User: The target is a DsbA family protein from Actinomycetes.

Target sequence: MDVAENSNVTFTEFLDFECEVCGAVYPVVEELREEYAGRVTFVTRYFPLPGHFNSRTAAIAVEAAAQQGKFEEMYHRMFETQGEWGEQQVSAADRFREFAQELDLDLAAYDDAVADPATEARVQQDYDAASALGATGTPTIFVNDEYIPLTSPDDLRKALDAALEE

Starting minibinder: QKLYAGIILDPKKDTIKFVPMNVDSLEDGVEFAYYLLKFYLKKGKLTKKMIKNFYKELDKFIKENQ

Computed backbone of the complex, before any changes:
């Protein structure tokens, strides 16, 4: 999540770490974050879809890492390994804990956070916000308060450029 | 609304998966696939086996969309 202190433009992605479209779009978003650094605030919000076996578990793992200042590292790890654990009917919770270990997290604190209902509630708060905005799938992307339908990778750049010229 | 063909990584199996999506044309789909490969190559996330697997999946994508 990037903050641009001198900009009125916010790019918000409601995403599901198990969603293959989110995984395919991840490199596009990462290059936009680099290109628009300092001009656009990039916000990542959780929207784990109920049809995915591991999506809520992945969001909780990322939030647990965030509690130790490692949101970005776990966020990157999830998407860069998505094909290993996604779209499966087998729990990936042990694998996510291995990611936490590899990222040098305090594993006792990680385990406590994963088990804490407050962590799940934090994820649910983002889910409820997406639902209230009418989102039914992922990724759901807004630039400021404008929903951006994702029809090509260039659509995101065009939306950012247009918002920056306002 | 259309999204081009995507790729995601499986580092445990040293493979890449093509994620079938909407495409405007075969050429656009191929171009996007190479864009994503270049991204992961720059990040040092691709093994030689993954790169070989990418070309196998690209051939499949081309056949399925001719």
């Amino acid at each position: 999540m990037d903050v641009a202190e001198n900009s009125n433009v916010t790019f918000t992605e409601f995403l599901d770490f198990e969603c293959e479209v989110c995984g395919a779009v991840y490199p596009v978003v990462e290059e936009l974050r680099e290109e628009y650094a300092g001009r656009v605030t990039f916000v990542t919000r959780y929207f784990p879809l109920p049809g995915h076996f591991n999506s809520r578990t992945a969001a909780i793992a990322v939030e647990a890492a965030a509690q130790q200042g490692k949101f970005e590292e776990m966020y990157h790890r999830m998407f860069e390994t998505q094909g290993e654990w996604g779209e499966q009917q087998v729990s990936a919770a042990d694998r996510f804990r291995e990611f936490a270990q590899e990222l040098d997290l305090d594993l006792a604190a990680y385990d406590d956070a994963v088990a804490d209902p407050a962590t799940e509630a934090r994820v649910q708060q983002d889910y409820d916000a997406a639902s209230a905005l009418g989102a039914t799938g992922t990724p759901t992307i807004f630039v400021n308060d404008e929903y951006i339908p994702l029809t090509s990778p260039d659509d995101l750049r065009k939306a950012l450029d247009a918002a920056l010229e306002e | 609304q259309k999204l081009y063909a995507g790729i995601i990584l499986d580092p445990k199996k040293d493979t890449i998966k093509f994620v079938p999506m909407n495409v405007d044309s075969l050429e656009d789909g191929v171009e996007f696939a190479y864009y994503l490969l270049k991204f992961y190559l720059k990040k040092g996330k691709l093994t030689k086996k993954m790169i070989k697997n990418f070309y196998k999946e690209l051939d499949k994508f081309i056949k399925e969309n001719q």

Nothing here has been measured, and all structures and changes in binding are a model's predictions.

What does G6Y/Y35Q do to the binder in the first trial?

Advisor: It is predicted to bind far more weakly. Binder Gly6 only grazes target Ala24, while binder Tyr35 rests against target Val28 and Glu31. The variant cannot be placed reliably, so its contacts are unknown. A bulky ring at position 6 may not fit, or glutamine may be a poor substitute for the ring at 35.

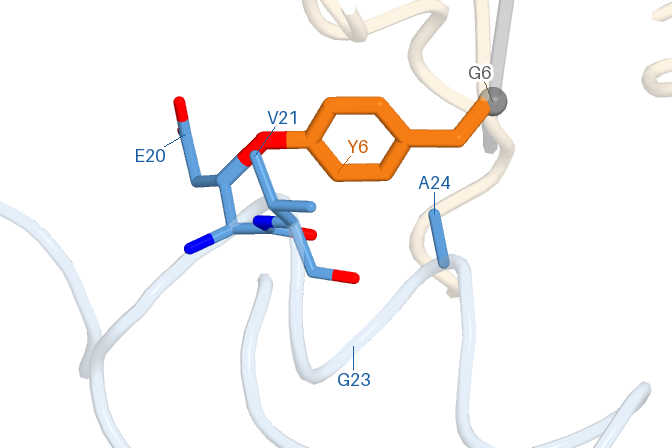
G6Y near target Glu20, Val21, Gly23 and Ala24, with the old side chain gray, the new one orange and target residues blue. Dashes in these pictures mark polar contacts in a single prediction; the text counts only contacts that most of the models share.

User: What about V30I/L36N?

Advisor: Computed binding goes up, and this becomes the parent sequence. Both mutations lie in the binder's first helix, where position 30 has no consistent target contact before or after. Asn36 keeps leucine's contact with target Pro27 and adds a hydrogen bond to the backbone of target Ala24. That bond is a plausible contributor, though the two mutations are not separated.

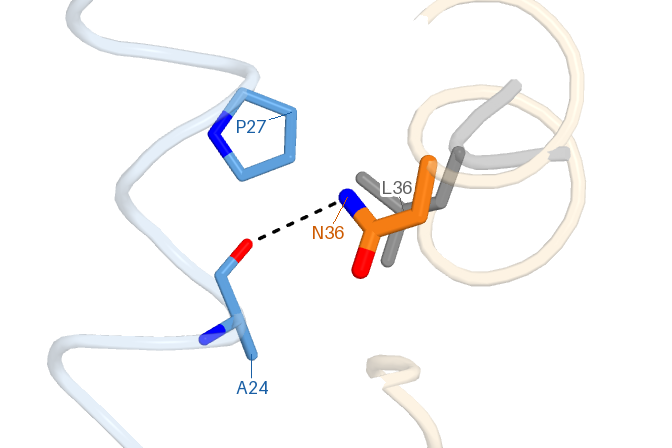
L36N beside target Ala24 and Pro27.

User: And I7L/V19A/Y40Q on that parent?

Advisor: It comes out far behind in the prediction, with no dependable binding arrangement. In the parent, binder Ile7 brushes target Gly23 and Ala24, binder Val19 meets target Glu20, and binder Tyr40 lies against target Tyr26 and Pro27. Shrinking the latter two side chains probably removes useful packing.

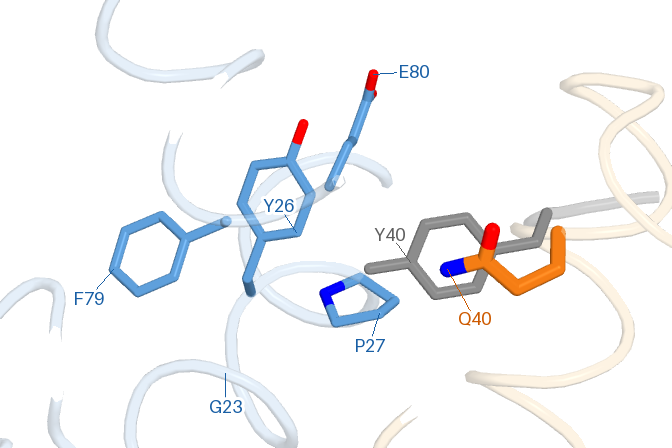
Y40Q near target Gly23, Tyr26, Pro27, Phe79 and Glu80.

User: How does D10L/P20I fare?

Advisor: It is expected to hurt badly. Binder Leu10 removes aspartate's like-charge pairing with target Glu84, but also gives up touching that residue, keeping only Gly83. Binder position 20 loses its faint contacts. Nearby, binder Ile8 leaves target Gln82 and Gly83, and binder Pro11 leaves target Thr81. Loosening this edge seems to outweigh small gains elsewhere.

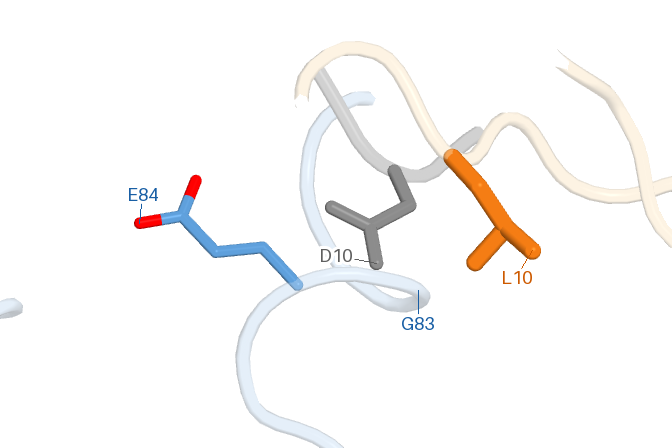
D10L beside target Gly83 and Glu84.

User: What happens with V23L/Y35F/N53Q?

Advisor: This variant is predicted to bind more tightly and becomes the parent sequence. The longer Leu23, on the binder's second strand, settles against target Thr151, and neighboring binder Asp24 gains a hydrogen bond to that threonine. Binder Phe35 adds target Pro27 to the Val28 and Glu31 contacts that tyrosine made. Binder position 53 stays off the interface. Closer packing at either site could explain the gain.

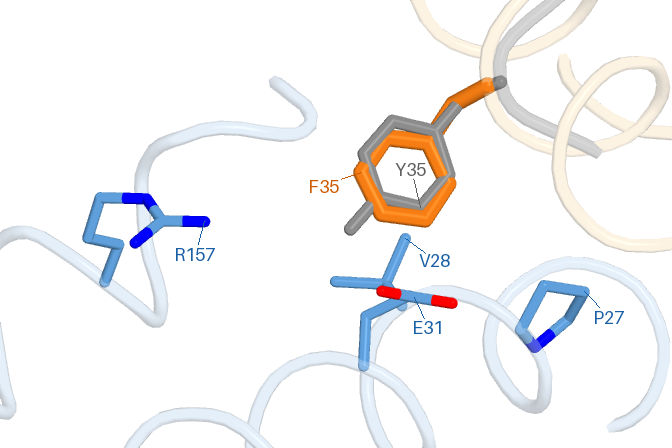
Y35F among target Pro27, Val28, Glu31 and Arg157.

User: What does A5G/P20K/K45L do?

Advisor: It comes out ahead in the prediction and is carried forward as the parent sequence. Binder position 5 still has no lasting contact, and binder Lys20 skims target Val21 as proline did. In a binder loop, Leu45 replaces lysine's salt bridge to target Glu80 with simple packing. These contacts do not clearly explain the gain. Removing a proline from a strand might help the binder's own fold.

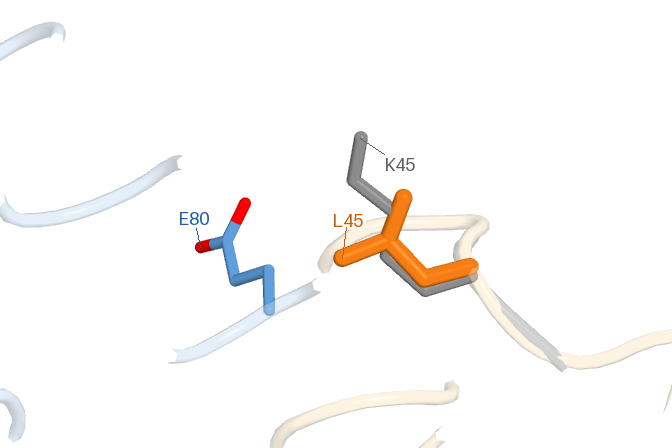
K45L beside target Glu80.

User: How about L9H/E31K/F35Y?

Advisor: Computed binding goes down, despite new polar contacts. Binder His9 keeps the backbone hydrogen bond to target Gly83 and adds a bond to the backbone of target Glu80. Binder Lys31 turns a like-charge pairing with target Asp154 into a salt bridge. Binder Tyr35 reaches target Pro153 and hydrogen-bonds to Arg157, but leaves Pro27. Binder Ile8 also loses target Gly83. Exposed polar bonds compete with water and may not repay the lost packing.

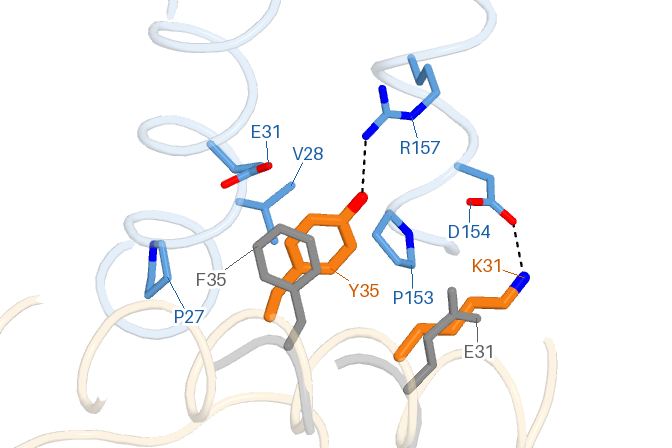
F35Y and E31K with target Pro27, Val28, Glu31, Pro153, Asp154 and Arg157.

User: And I8E/D24E/N36E?

Advisor: The variant is predicted to bind much more weakly, and no trustworthy complex emerges. In the parent, binder Ile8 nestles among target Glu20, Gly23, Gln82 and Gly83, binder Asp24 hydrogen-bonds to target Thr151, and binder Asn36 bonds to target Ala24. Glutamates at 8 and 36 bring negative charge toward an already acidic surface, and the longer one at 24 may overshoot its partner.

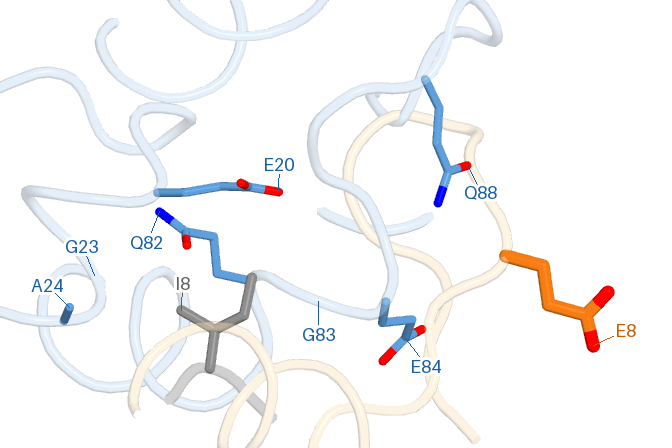
I8E laid onto the parent's pose, near target Glu20, Gly23, Gln82, Gly83 and Glu84.

User: What is the result for I8M/F35Y/L45F?

Advisor: It falls far behind in the prediction. The binder shifts, its Met8 holds none of isoleucine's contacts, and its Leu9 loses the backbone bond to target Gly83. Binder Tyr35 again trades target Pro27 for Pro153, while binder Phe45 stays against target Glu80. Flexible methionine may anchor the first strand less well than branched isoleucine.

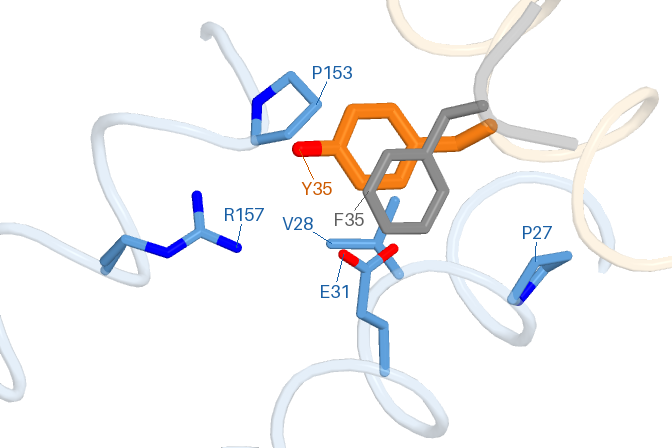
F35Y near target Pro27, Val28, Glu31, Pro153 and Arg157.

User: What about I8P/L23V/F32L?

Advisor: These mutations are expected to hurt. Binder Pro8 keeps only target Gln82, and binder Val23 no longer reaches target Thr151. Binder Phe32 covers target Val28, Leu150, Ser152 and Pro153, whereas leucine only grazes Ala24, Val28 and Pro153. Each site loses packing, so the cost cannot be assigned to one.

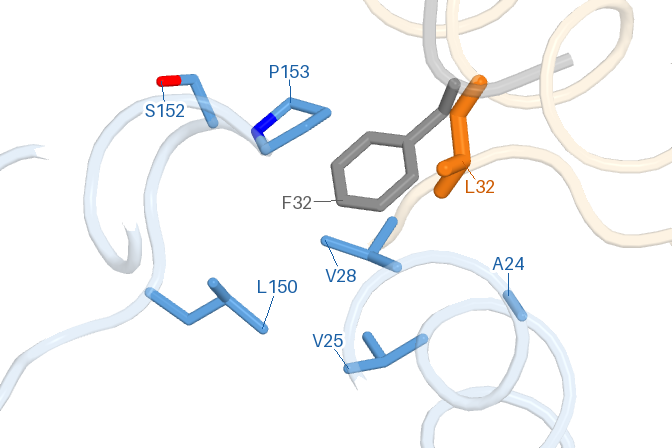
F32L near target Ala24, Val28, Leu150, Ser152 and Pro153.

User: How does D10V/P11V compare with the parent sequence?

Advisor: It is predicted to bind more weakly. Binder Val10 keeps target Gly83 but drops Glu84, and binder Val11 merely brushes target Glu80 where proline sat against Thr81. Binder Ile8 again slips from target Gln82 and Gly83. Aspartate and proline often shape turns, so they may help position the end of this strand.

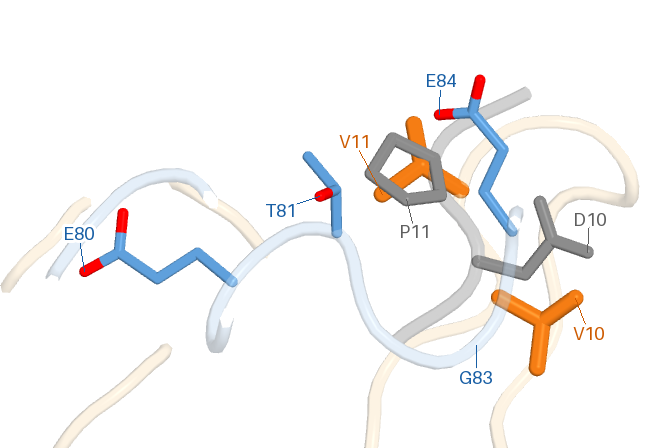
D10V and P11V near target Glu80, Thr81, Gly83 and Glu84.

User: And E31N/F35P/K43G?

Advisor: Computed binding drops sharply, leaving no credible placement. All these mutations are in the binder's first helix. In the parent, its Glu31 touches target Pro153, its Phe35 covers target Pro27, Val28 and Glu31, and its Lys43 forms a salt bridge with target Glu80. Proline and glycine both tend to destabilize helices, so the fold may suffer along with the contacts.

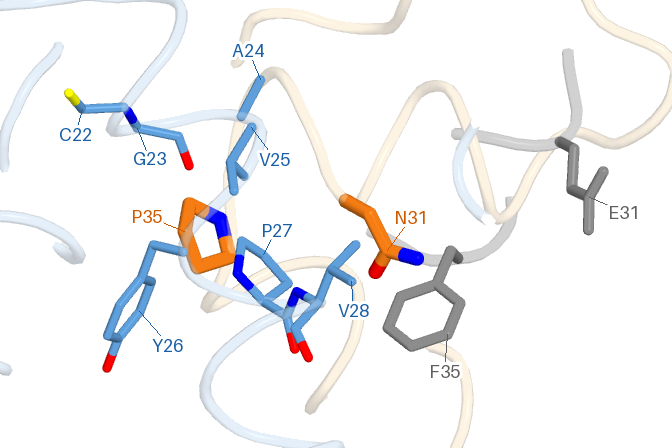
F35P and E31N laid onto the parent's pose, with the target stretch from Cys22 to Val28.

User: What does L9W/L45R do?

Advisor: It comes out well behind in the prediction, by a large margin. Binder Trp9 retains the backbone bond to target Gly83, and binder Arg45 forms a salt bridge with target Glu80. However, binder Ile8 loses target Gly83, binder Phe39 loses target Glu31, and binder Lys12 approaches the like-charged target Arg95. Tryptophan's bulk may disturb the strand, but the contacts only partly explain such a drop.

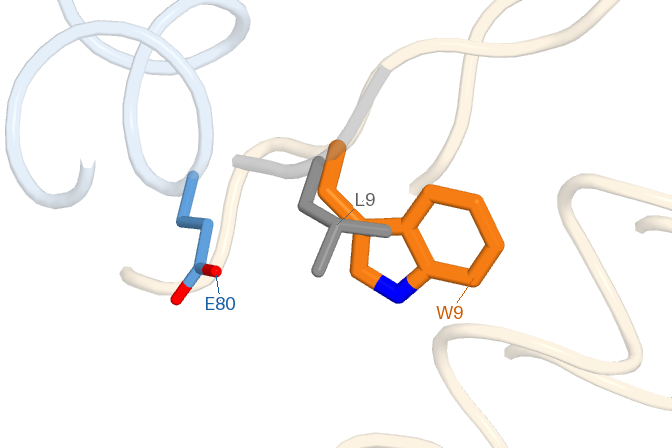
L9W with target Glu80.

User: How about I8M/D10W/L23A?

Advisor: This is expected to hurt severely. The binder moves, and neither its Met8 nor its Trp10 keeps a stable contact with the target. Binder Ala23 hardly reaches target Thr151, and binder Val19 leaves target Val21 and Ala24. Both strands appear to lose their hold, echoing the shift in the earlier trial containing I8M.

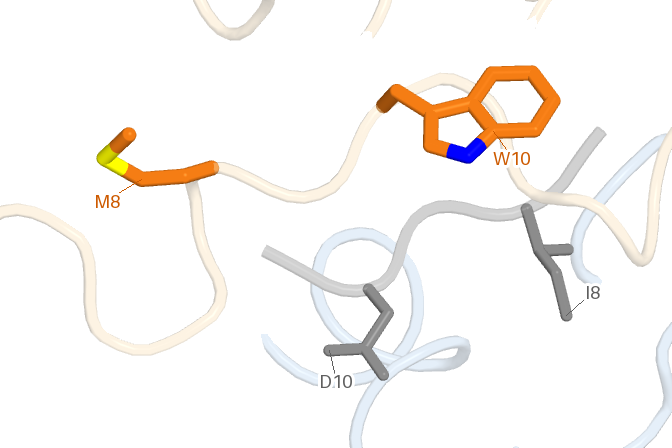
I8M and D10W with the old binder laid onto the new pose, where no target residue is close enough to be drawn.

User: What happens with M21A/F39Y/L45K?

Advisor: Predicted binding is far weaker. Binder Met21 lies against target Val21 and Ala24, and alanine keeps neither contact, probably being too short. Binder Tyr39 holds target Pro27, Glu30 and Glu31 but loses Tyr26. Binder Lys45 restores the salt bridge to target Glu80, which does not appear to compensate for the missing nonpolar contacts.

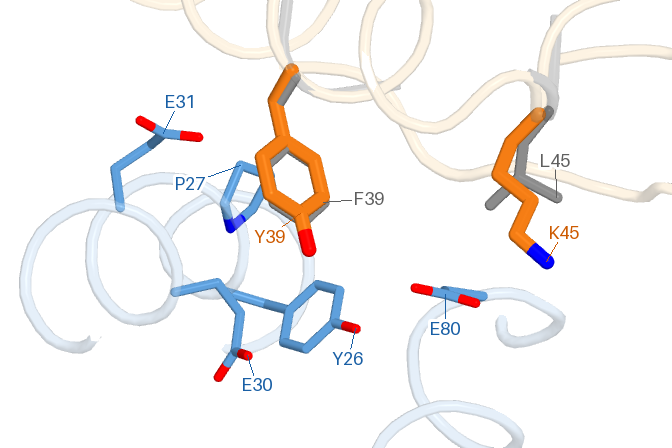
F39Y and L45K with target Tyr26, Pro27, Glu30, Glu31 and Glu80.

User: And N22E/I30V/N36S?

Advisor: Computed binding is essentially unchanged, and the parent sequence stays. Binder position 22 skims target Leu150 and Thr151 either way, and position 30 remains off the interface. Binder Ser36 loses the hydrogen bond to target Ala24 and only brushes it and Pro27. That bond therefore looks dispensable. If position 36 drove the earlier gain, replacing leucine with something small and polar may be what mattered.

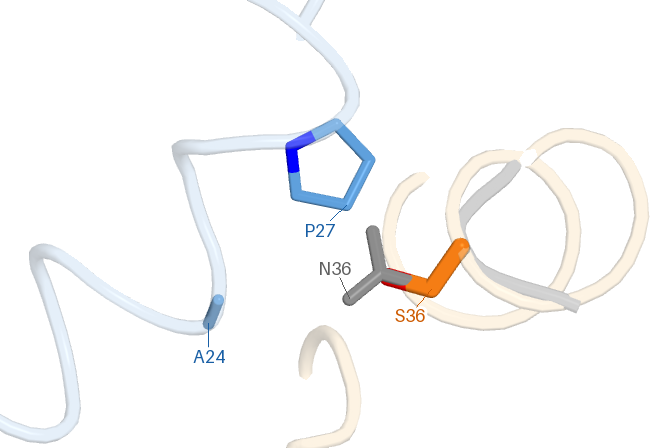
N36S beside target Ala24 and Pro27.

User: How does K20W/D24V/F39Y do?

Advisor: It comes out behind in the prediction. Binder Trp20 touches target Val21 as lightly as lysine does. Binder Val24 loses both backbone and side-chain hydrogen bonding to target Thr151. Binder Tyr39 again misses target Tyr26, and binder Lys43 loses its salt bridge to target Glu80. Either the Thr151 bonds or the ring's fit could account for the decline.

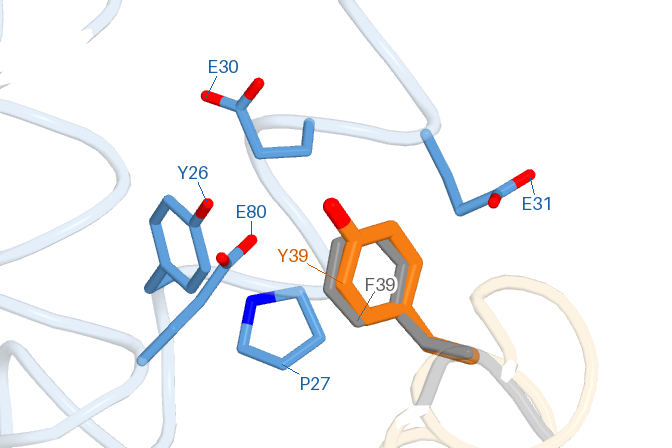
F39Y among target Tyr26, Pro27, Glu30, Glu31 and Glu80.

User: What about K17E/D28N?

Advisor: The prediction is about level with the parent sequence, which is kept. Binder Glu17 replaces a salt bridge to target Glu20 with a like-charge pairing, and binder Asn28 keeps target Ser152 but loses Pro153. These contacts seem to matter little, unless the mutations offset each other.

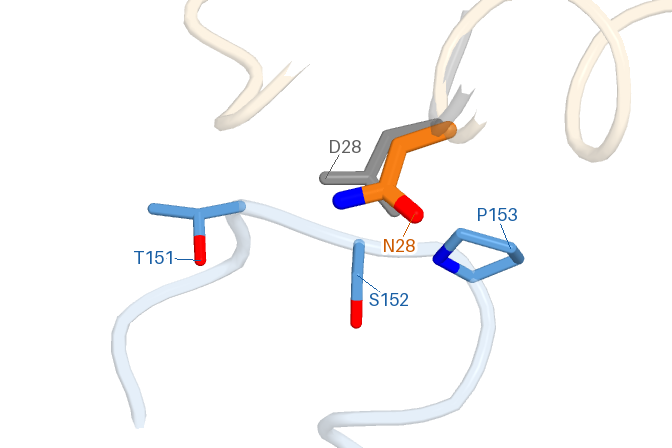
D28N near target Thr151, Ser152 and Pro153.

User: Which design is best overall?

Advisor: The parent sequence carrying A5G/P20K/V23L/V30I/Y35F/L36N/K45L/N53Q is predicted to bind far more tightly than the start, with a confidently modelled interface.

Final sequence: QKLYGGIILDPKKDTIKFVKMNLDSLEDGIEFAYFNLKFYLKKGLLTKKMIKQFYKELDKFIKENQ

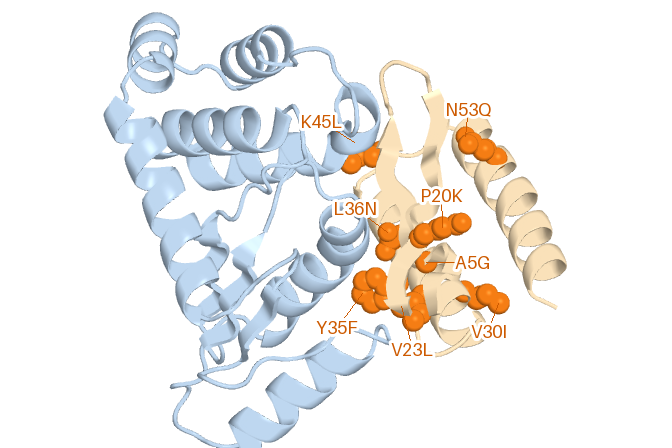
The whole final complex, with the target pale blue, the binder pale orange and side chains that differ from the start as orange spheres.

User: What does this target want from a binder?

Advisor: The predictions favor close nonpolar packing supported by hydrogen bonds, though every trial combines mutations, so individual preferences are inferences.

On the binder's first helix, they favor phenylalanine at 32, 35 and 39, covering the target from Tyr26 to Glu31 and around Pro153. Tyr40 adds to that aromatic face, and position 36 suits a small polar residue such as asparagine or serine.

On the first strand, they favor Ile8 between target Glu20 and Gly83, with Leu9 supplying a backbone bond and Asp10 and Pro11 retained. On the second, Val19, Met21 and Leu23 provide hydrophobic reach, followed by Asp24 bonding to target Thr151. Beside target Glu80, they favor Lys43 with leucine at 45.

The modelled results argue against replacing Ile8, shrinking the hydrophobic contact residues, putting proline in the binding helix or placing glutamates at core contacts. They also discourage trading packing for exposed salt bridges, since every variant that gains one at binder position 31 or 45 is predicted to bind more weakly.